# Fitting a helical minibinder to pseudoazurin

A surface built mostly from loops poses a chemical problem for a helical binder: it must cover greasy side chains while leaving the polar groups between them either paired or wet. This site on pseudoazurin, a copper-binding electron carrier from Gammaproteobacteria, mixes methionines, prolines and leucines with charged residues and exposed backbone. The binder is a 94-residue miniprotein.

Target sequence: MSSISLRGAILALAMASTSALAADHEVKMLNQGKDGMMTFEPGFLNVAAGDTVTFLPTDMAHNTHSVLSPAEGATWNGSMGEKITVTLNKEGVYLYQCDPHLPLGMVGVIQVGEASNLKDAKKHAEGMNDRIAVNKERLQQYLGLVK

Starting binder sequence: DKKFERAFMQLIYKFSEAIYRKYNKEGDYEYYQEVMLKFIKKFKKAMEEYKKTGKKEELKKNFKELPDEFFDDDDDDDFDFTEDLKEMVKARAR

Backbone model:
């Protein structure tokens, strides 16, 4: 039994301990981001059940409003410029938007664990896309990242 | 060209900010989304004609009739347009 083995086990346990805790994720609400204008950043997020997501009003002219959740999943409707934190306990795909900037493609996708409602999410996204005129491919691109 | 397209996107952005700031007191965003959709579709159609013909007459025509809620009644200086886009917007107001 080498001392390297013991140090490796301690490091692995420490990393496993931090992995076992619920993680807090951040999504910025931006006038201009990597994906263009009017973005949530990141626009696609894959998290574990029990994790939190905090929406940051980095630019103040935005809100976050859940428009599709899995059965019994969290829903939210933040005010303009409001920092909000949501806990995502139910597995599935969540779709959300900035309400005034939906026509500009300000949307986001969160996957929590298994995406069992992906068919429903894709159907809902088709309806959202009728109300999008700029960055029209963005929602489908984010949905394409769902595993 | 690229300068004009950038100014168009800035106008879209500025209008969306001004619309929601002006009307966010009620939280009924569906009306404002509909107005914004009509505005964007009209601008995109006019831009496509401009790209085909190189002529700005269709832009001027289509934007003379923007709804009055696109124009700030309170004179707050919130818009910063290029001169071309300012002229299109103000021609509608007159």
């Amino acid at each position: 039994m080498s001392s390297i083995s013991l140090r490796g086990a301690i490091l692995a346990l420490a990393m496993a301990s931090t992995s076992a805790l619920a993680a807090d994720h951040e999504v910025k609400m931006l006038n201009q981001g990597k994906d263009g204008m009017m973005t949530f950043e990141p626009g696609f997020l894959n998290v574990a059940a029990g994790d939190t997501v905090t929406f940051l009003p980095t630019d103040m002219a935005h809100n976050t409003h859940s428009v599709l959740s899995p059965a019994e999943g969290a829903t939210w409707n933040g005010s303009m410029g409001e920092k909000i934190t949501v806990t995502l306990n139910k597995e599935g795909v969540y779709l959300y938007q900035c309400d005034p900037h939906l026509p500009l493609g300000m949307v986001g996708v969160i996957q929590v664990g298994e995406a069992s409602n992906l068919k429903d999410a894709k159907k809902h996204a088709e309806g959202m896309n009728d109300r999008i005129a700029v960055n029209k491919e963005r929602l489908q691109q984010y949905l394409g990242l769902v595993k | 060209d690229k300068k004009f397209e950038r100014a168009f996107m800035q106008l879209i952005y500025k209008f969306s900010e001004a619309i929601y700031r002006k009307y966010n007191k009620e939280g009924d965003y569906e009306y404002y989304q509909e107005v914004m959709l009509k505005f964007i579709k009209k601008f995109k159609k006019a831009m496509e004609e401009y790209k085909k013909t190189g002529k700005k007459e269709e832009l001027k025509k289509n934007f003379k009739e923007l709804p009055d809620e696109f124009f700030d009644d309170d004179d707050d200086d919130d818009f910063d347009f290029t001169e071309d886009l300012k002229e299109m917007v103000k021609a509608r107001a007159r």

Every structure and binding outcome here comes from a prediction model, and none is measured.

At the start, the binder's first helix lies against the target's Asn31, Met37, Met38, Met80, Pro100, His101 and Leu104. Its second helix runs from target Asp99 across Pro103 to Arg131, Ala133 and Val134. Each round alters the working design, the best so far, and is compared with it. Substitutions always refer to the binder.

## The second helix and its neighbours

Round 1 makes Tyr20→Leu + Leu37→Glu, and the modelled interface deteriorates sharply. Binder Tyr20 rests on target Met80 and Pro100, and binder Leu37 on target Pro103 and Arg131. The variant has no reliable placement, so its contacts cannot be read. Glutamate might seem a partner for arginine, but it would also bring charge against a proline ring. That or the lost aromatic surface could be responsible.

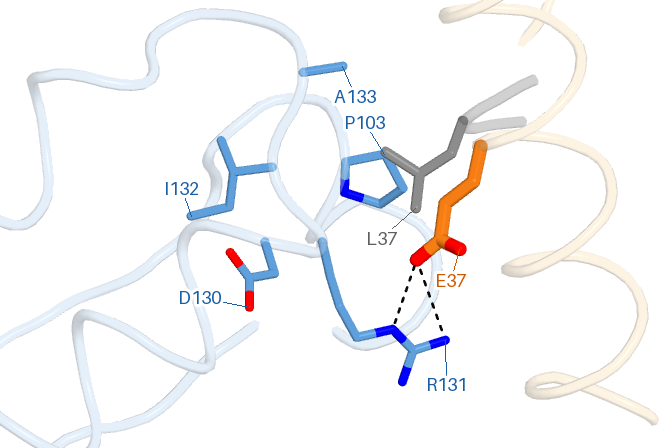
Leu37→Glu near target Pro103 and Arg131, with the old side chain gray, the new one orange and target residues blue. Only one of the repeated predictions is pictured each time, with dashes for its possible hydrogen bonds; the text goes by what most predictions agree on, which may be fewer bonds.

With Glu34→Pro + Ile40→Asn in round 2, the binder is far less likely to bind, by the model, and finds no convincing pose. Binder Glu34 only grazes target Arg131, but proline lacks the backbone NH that a helix needs. Asparagine, meanwhile, puts a polar amide where binder Ile40 meets the nonpolar target residues Pro103, Ala133 and Val134.

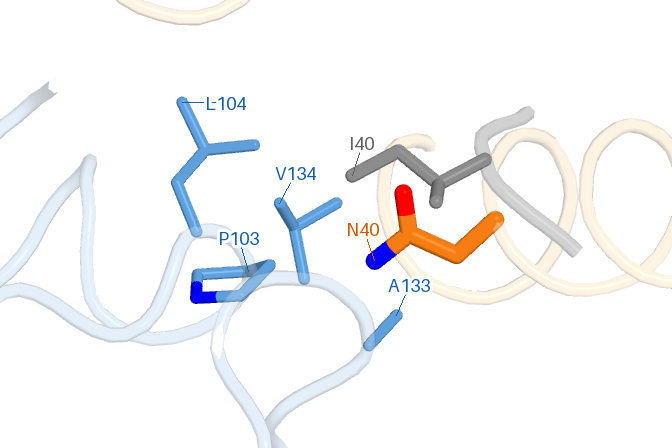
Ile40→Asn, laid onto the earlier design's pose, beside target Pro103, Ala133 and Val134.

Round 3, Tyr29→Ala + Ile40→Leu + Lys44→Glu, is predicted to bind much more weakly. Alanine removes the ring lying against target Asp99, and glutamate cannot donate the hydrogen bond that binder Lys44 gives to the backbone of target Ala133. Leucine keeps position 40 greasy but reshapes it. No dependable complex emerges to separate these effects.

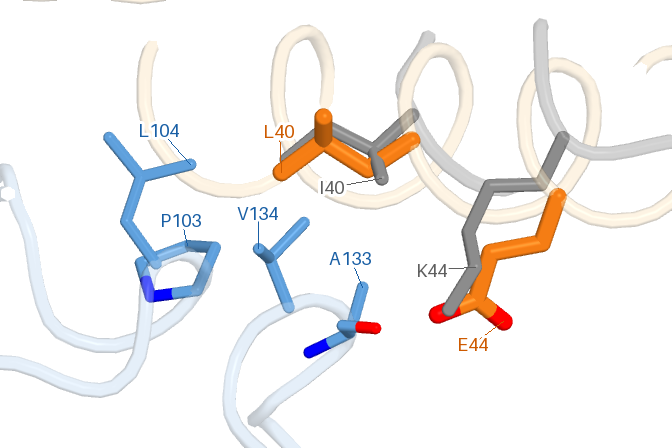
Ile40→Leu + Lys44→Glu near target Pro103, Ala133 and Val134.

Glu17→Asp + Glu30→Val leaves predicted binding about the same in round 4. The shorter Asp17 gives up a faint contact with target Asn31, while Val30 brushes target Arg131 much as the glutamate does. Binder Tyr13 also loses its hydrogen bond to target Asn31, which suggests that this bond matters little. The starting sequence stays as the working design.

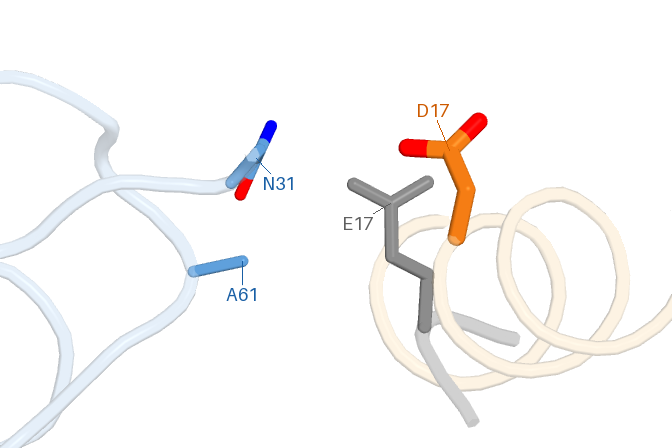
Glu17→Asp with target Asn31 and Ala61.

In round 5, Asn24→Phe + Ile40→Asp, the modelled interface deteriorates severely and the binder's position becomes uncertain. Binder Asn24 lies at the fringe, just reaching target Met80. Aspartate at 40 would have to shed water to sit against target Pro103 and Val134, a plausible cost, although the new phenylalanine may contribute.

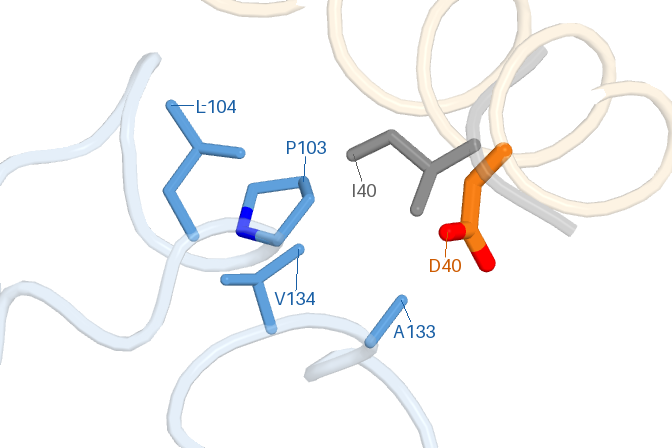
Ile40→Asp, superimposed on the earlier design's pose, near target Pro103, Leu104 and Val134.

Round 6 combines Gln33→Asp + Glu34→Gln + Leu37→Tyr and is much less likely to bind, by the model. Binder Gln33 lies on target Leu102 and Pro103 and hydrogen-bonds to both Arg131 and the Asp99 backbone. Aspartate is shorter, lacks an amide donor and brings negative charge near target Asp99. Tyrosine adds bulk one turn away. Without a trustworthy pose, these remain candidate explanations.

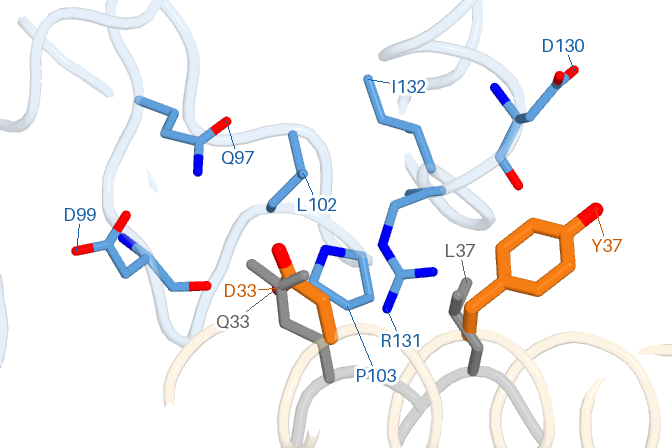
Gln33→Asp + Leu37→Tyr, laid onto the earlier design's pose, with target Asp99, Leu102, Pro103 and Arg131.

Weaker binding is predicted for round 7, Tyr29→Gln + Glu34→Leu. Gln29 only skims target Asp99, where the tyrosine makes solid contact, and Leu34 has no persistent partner. Binder Tyr13 again loses its bond to target Asn31. Since round 4 tolerates that loss, the missing ring is the likelier cause.

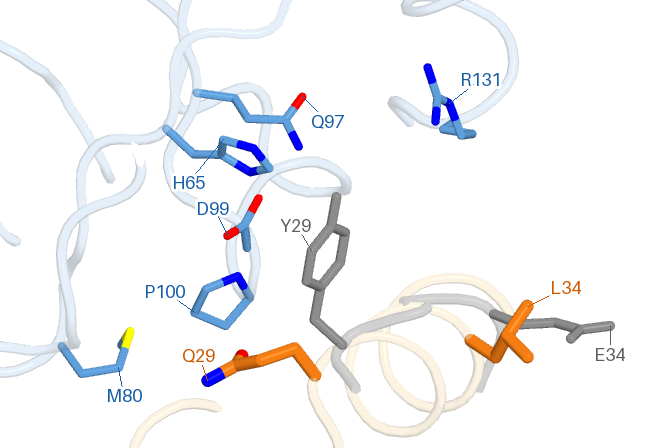
Tyr29→Gln + Glu34→Leu among target Gln97, Asp99, Pro100 and Arg131.

Round 8 brings Tyr29→Ser + Leu37→Gln, and predicted binding is far weaker, with no credible docking. Serine keeps a hydroxyl but has neither the reach nor the flat face that tyrosine offers target Asp99. Glutamine makes the contact with target Pro103 more polar. None of these variants is carried forward.

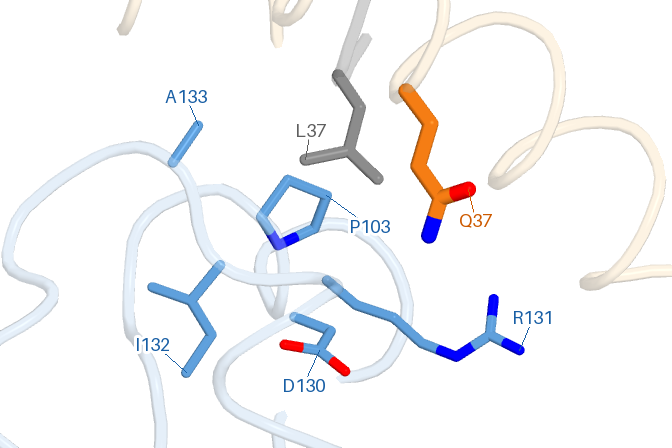
Leu37→Gln beside target Pro103, Arg131 and Ala133.

## Both helices across the proline-rich surface

Tyr23→Phe + Phe70→Tyr, in round 9, leaves the modelled interface essentially unchanged and is not kept. Neither position holds a lasting contact with the target before or after, so removing one hydroxyl and adding another has little to act on.

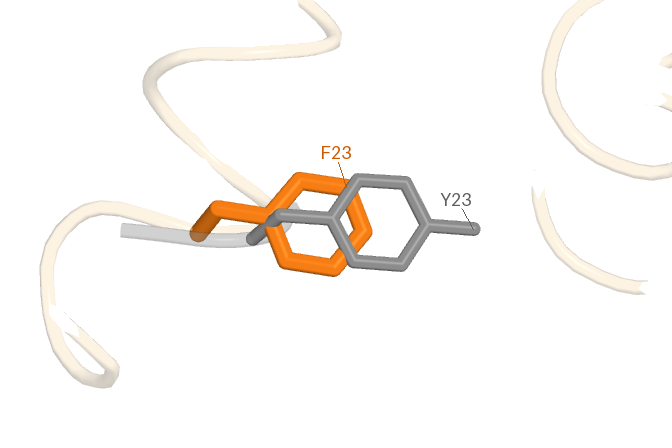
Tyr23→Phe, with no target residue close enough to be drawn.

After Ser16→Phe + Asn24→Trp in round 10, the design is far less likely to bind, by the model. Binder Ser16 hydrogen-bonds to target His101, and phenylalanine replaces that small donor with a rigid ring. Tryptophan adds more bulk near target Met80. Crowding is a reasonable guess, but the model cannot place this variant with confidence.

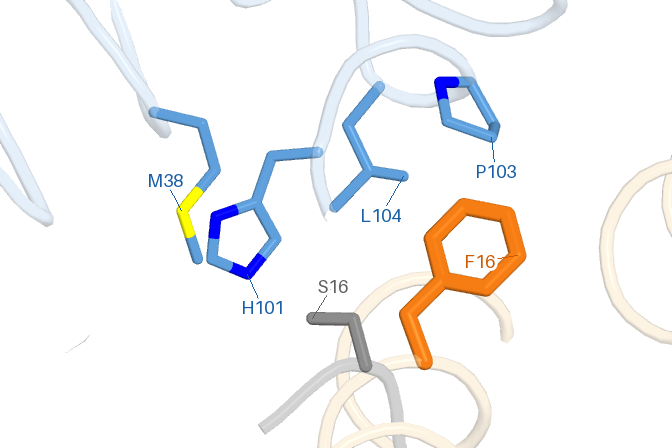
Ser16→Phe near target Met38, His101, Pro103 and Leu104.

Round 11, Glu17→Gln + Tyr20→Met + Leu37→Phe, is predicted to bind about as well as the working design, which stays. Gln17 trades a glancing contact with target Asn31 for one with Ala61. Flexible Met20 keeps target Met80 and Pro100 and also reaches Ala61 and His101. Phe37 leaves target Pro103 and lies along Arg131, Ile132 and Ala133. Both positions can evidently take other hydrophobic shapes, though touching more residues brings no gain here.

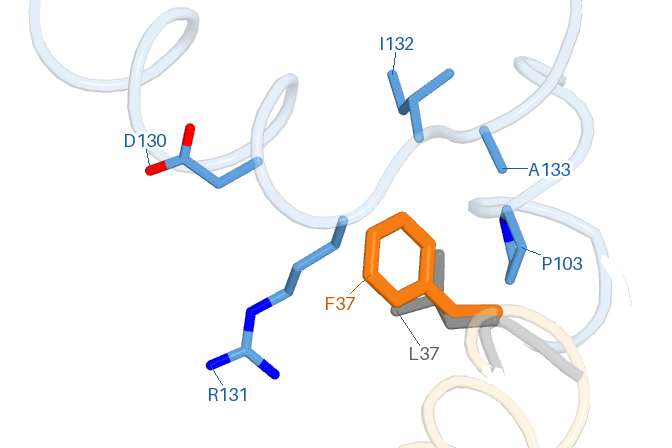
Leu37→Phe with target Pro103, Arg131, Ile132 and Ala133.

The modelled interface deteriorates greatly with Tyr31→Lys + Gln33→Gly in round 12, leaving no reliable pose. Binder Tyr31 has no steady hold on the target, although it may support the binder's fold. Glycine removes the side chain bridging target Asp99 and Arg131 and tends to loosen a helix.

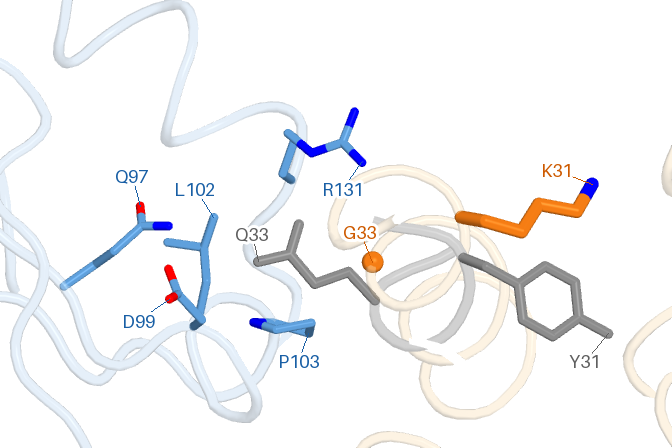
Gln33→Gly + Tyr31→Lys, shown with target Asp99, Leu102, Pro103 and Arg131.

Round 13 makes Ser16→Ile + Tyr20→Trp + Ile40→Ala, and the modelled interface improves. Ile16 gives up the hydrogen bond to target His101 for light contact with Pro100, His101 and Leu104. The broader Trp20 covers target Asp99 as well as Met80 and Pro100. Ala40 keeps target Pro103 but releases Ala133 and Val134.

The binder also shifts. Its Tyr29 and Tyr32 now hydrogen-bond to the backbone of target Asp99 and Pro100, respectively, and its Phe43 meets target Met37. In exchange, binder Ile12 leaves target Leu104, Tyr13 loses its bond to target Asn31, and Gln33 loses its bond to the Asp99 backbone. A smaller residue at 40 may allow this reseating, but the substitutions cannot be credited separately. Together they become the working design.

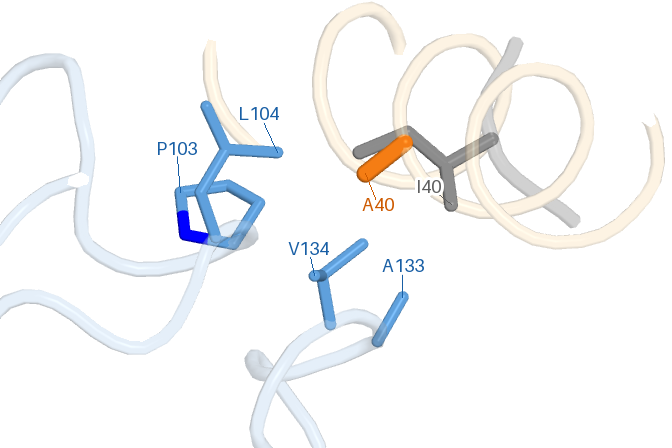
Ile40→Ala beside target Pro103, Leu104, Ala133 and Val134.

## Around target Arg131 and His101

Leu37→Val + Phe79→Asp is predicted to bind more tightly in round 14, and both substitutions are carried forward. In the shifted pose, binder Leu37 lies along target Arg131, Ile132 and Ala133. The shorter valine sits on Pro103 and Arg131, and neighbouring binder Gln33 gains contact with Pro103 and a hydrogen bond to the Arg131 backbone. Valine may let the helix settle closer. Position 79, in a loop, stays off the target, though an indirect effect is possible.

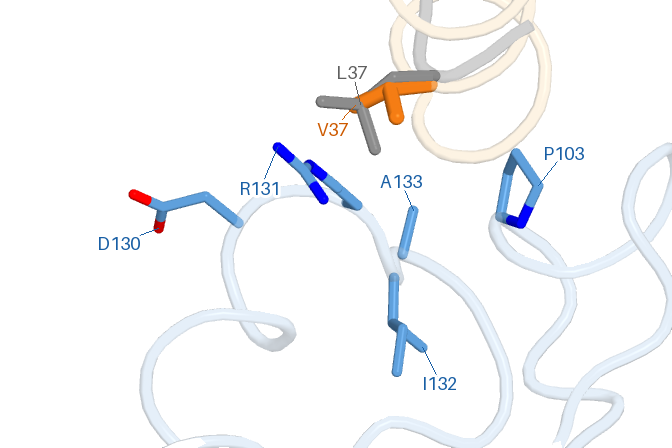
Leu37→Val with target Pro103, Arg131, Ile132 and Ala133.

Round 15 tries Glu17→Arg + Gln33→Ala, and the design is much less likely to bind, by the model. Arg17 loses only a marginal contact with target Ala61. Ala33, however, scarcely reaches target Pro103 and Arg131 and cannot make the glutamine's hydrogen bond. Binder Ile16 settles onto target His101 without compensating. Alanine suits helices, so this result points toward the glutamine side chain itself, although the charge reversal at 17 may add to the loss.

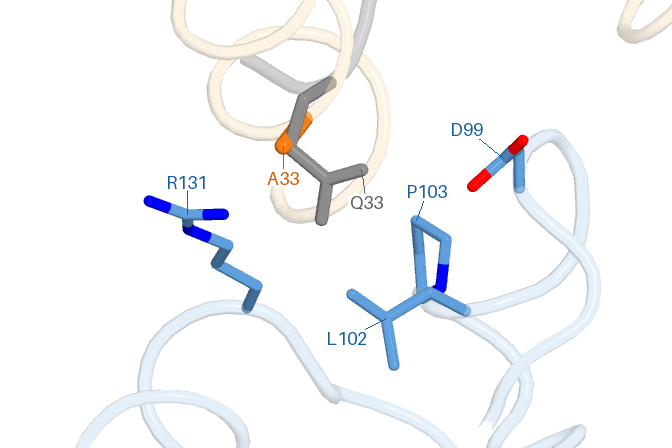
Gln33→Ala near target Leu102, Pro103 and Arg131.

With Ile16→Ser + Val37→Leu + Glu65→Lys, round 16 is predicted to bind more weakly and is set aside. Ser16 recovers its bond to target His101, Leu37 contacts target Pro103 and Arg131 as valine does, and position 65 remains off the interface. Binder Tyr29 gains a hydrogen bond to target Gln97, and binder Met36 reaches target Leu104. Yet binder Gln33 loses its bond to the Arg131 backbone, consistent with valine helping to position it. The added hydrogen bonds apparently do not cover the losses.

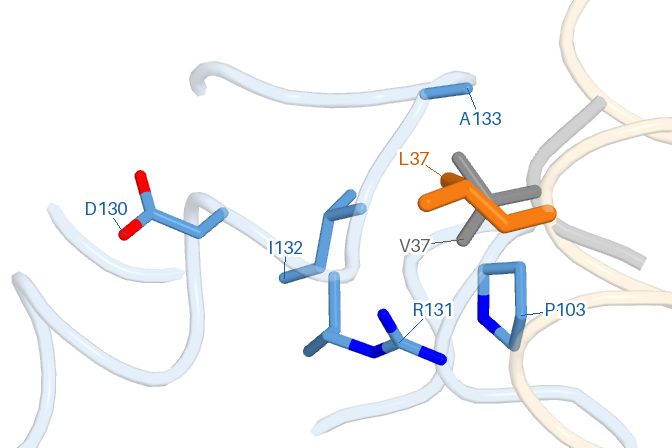
Val37→Leu beside target Pro103, Arg131 and Ala133.

In round 17, Arg6→Glu + Ile19→Met, the modelled interface improves and the variant becomes the working design. Neither position contacts the target steadily, before or after. Binder Ile16 now rests firmly on target His101, perhaps through a small adjustment of the first helix, but the contacts do not establish the cause.

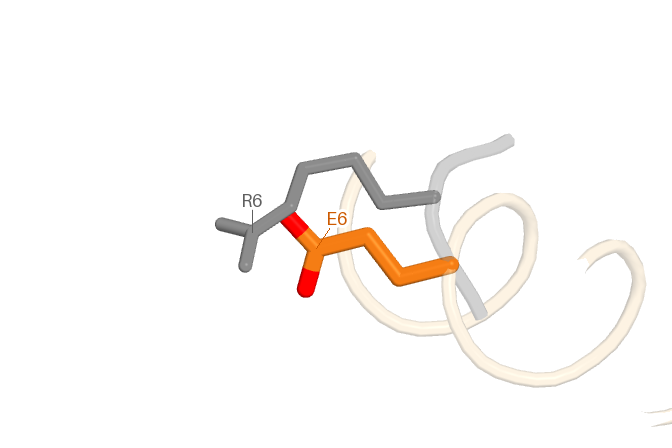
Arg6→Glu, with no target residue near enough to be drawn.

## The assembled interface

The round 17 design is the best overall. It carries Arg6→Glu + Ser16→Ile + Ile19→Met + Tyr20→Trp + Leu37→Val + Ile40→Ala + Phe79→Asp, has a confidently modelled interface, and is predicted to bind far more tightly than the start.

Final binder sequence: DKKFEEAFMQLIYKFIEAMWRKYNKEGDYEYYQEVMVKFAKKFKKAMEEYKKTGKKEELKKNFKELPDEFFDDDDDDDDDFTEDLKEMVKARAR

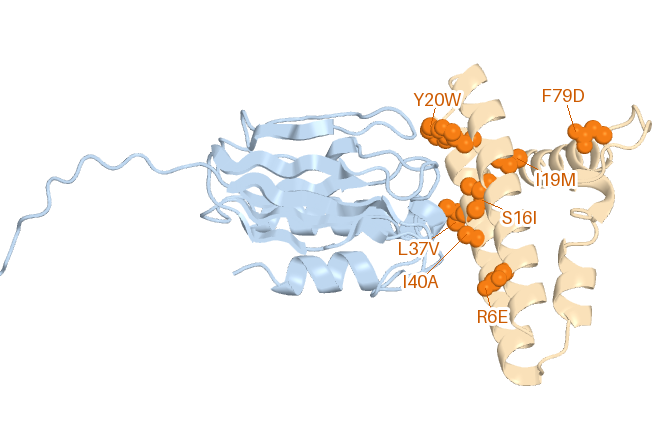
The final complex, with the target pale blue, the binder pale orange and side chains that differ from the start as orange spheres.

The predictions favor nonpolar cover for the target's prolines and methionines. Binder Met36, Val37 and Ala40 gather around target Pro103, Trp20 spreads over Met80 and Pro100, and Ile16 meets His101 and Leu104. Binder Met9 and Phe43 cover target Met37, while Tyr13 lies on Asn31 and Met38.

They also favor polar groups long enough to reach the target's backbone: binder Gln33 to Arg131, Tyr32 to Pro100, and Tyr29 to Asp99, with a further bond to the Gln97 side chain. Binder Glu30 forms a salt bridge with target Arg131, though valine is tolerated there in the starting pose.

Because every round changes several residues, the cautions are inferences. The predictions favor keeping tyrosine at 29 and glutamine at 33, with compact hydrophobic residues at 37 and 40. They argue against polar or charged side chains at 37 and 40, large rings at 16 and 24 together, and proline or glycine within the second helix.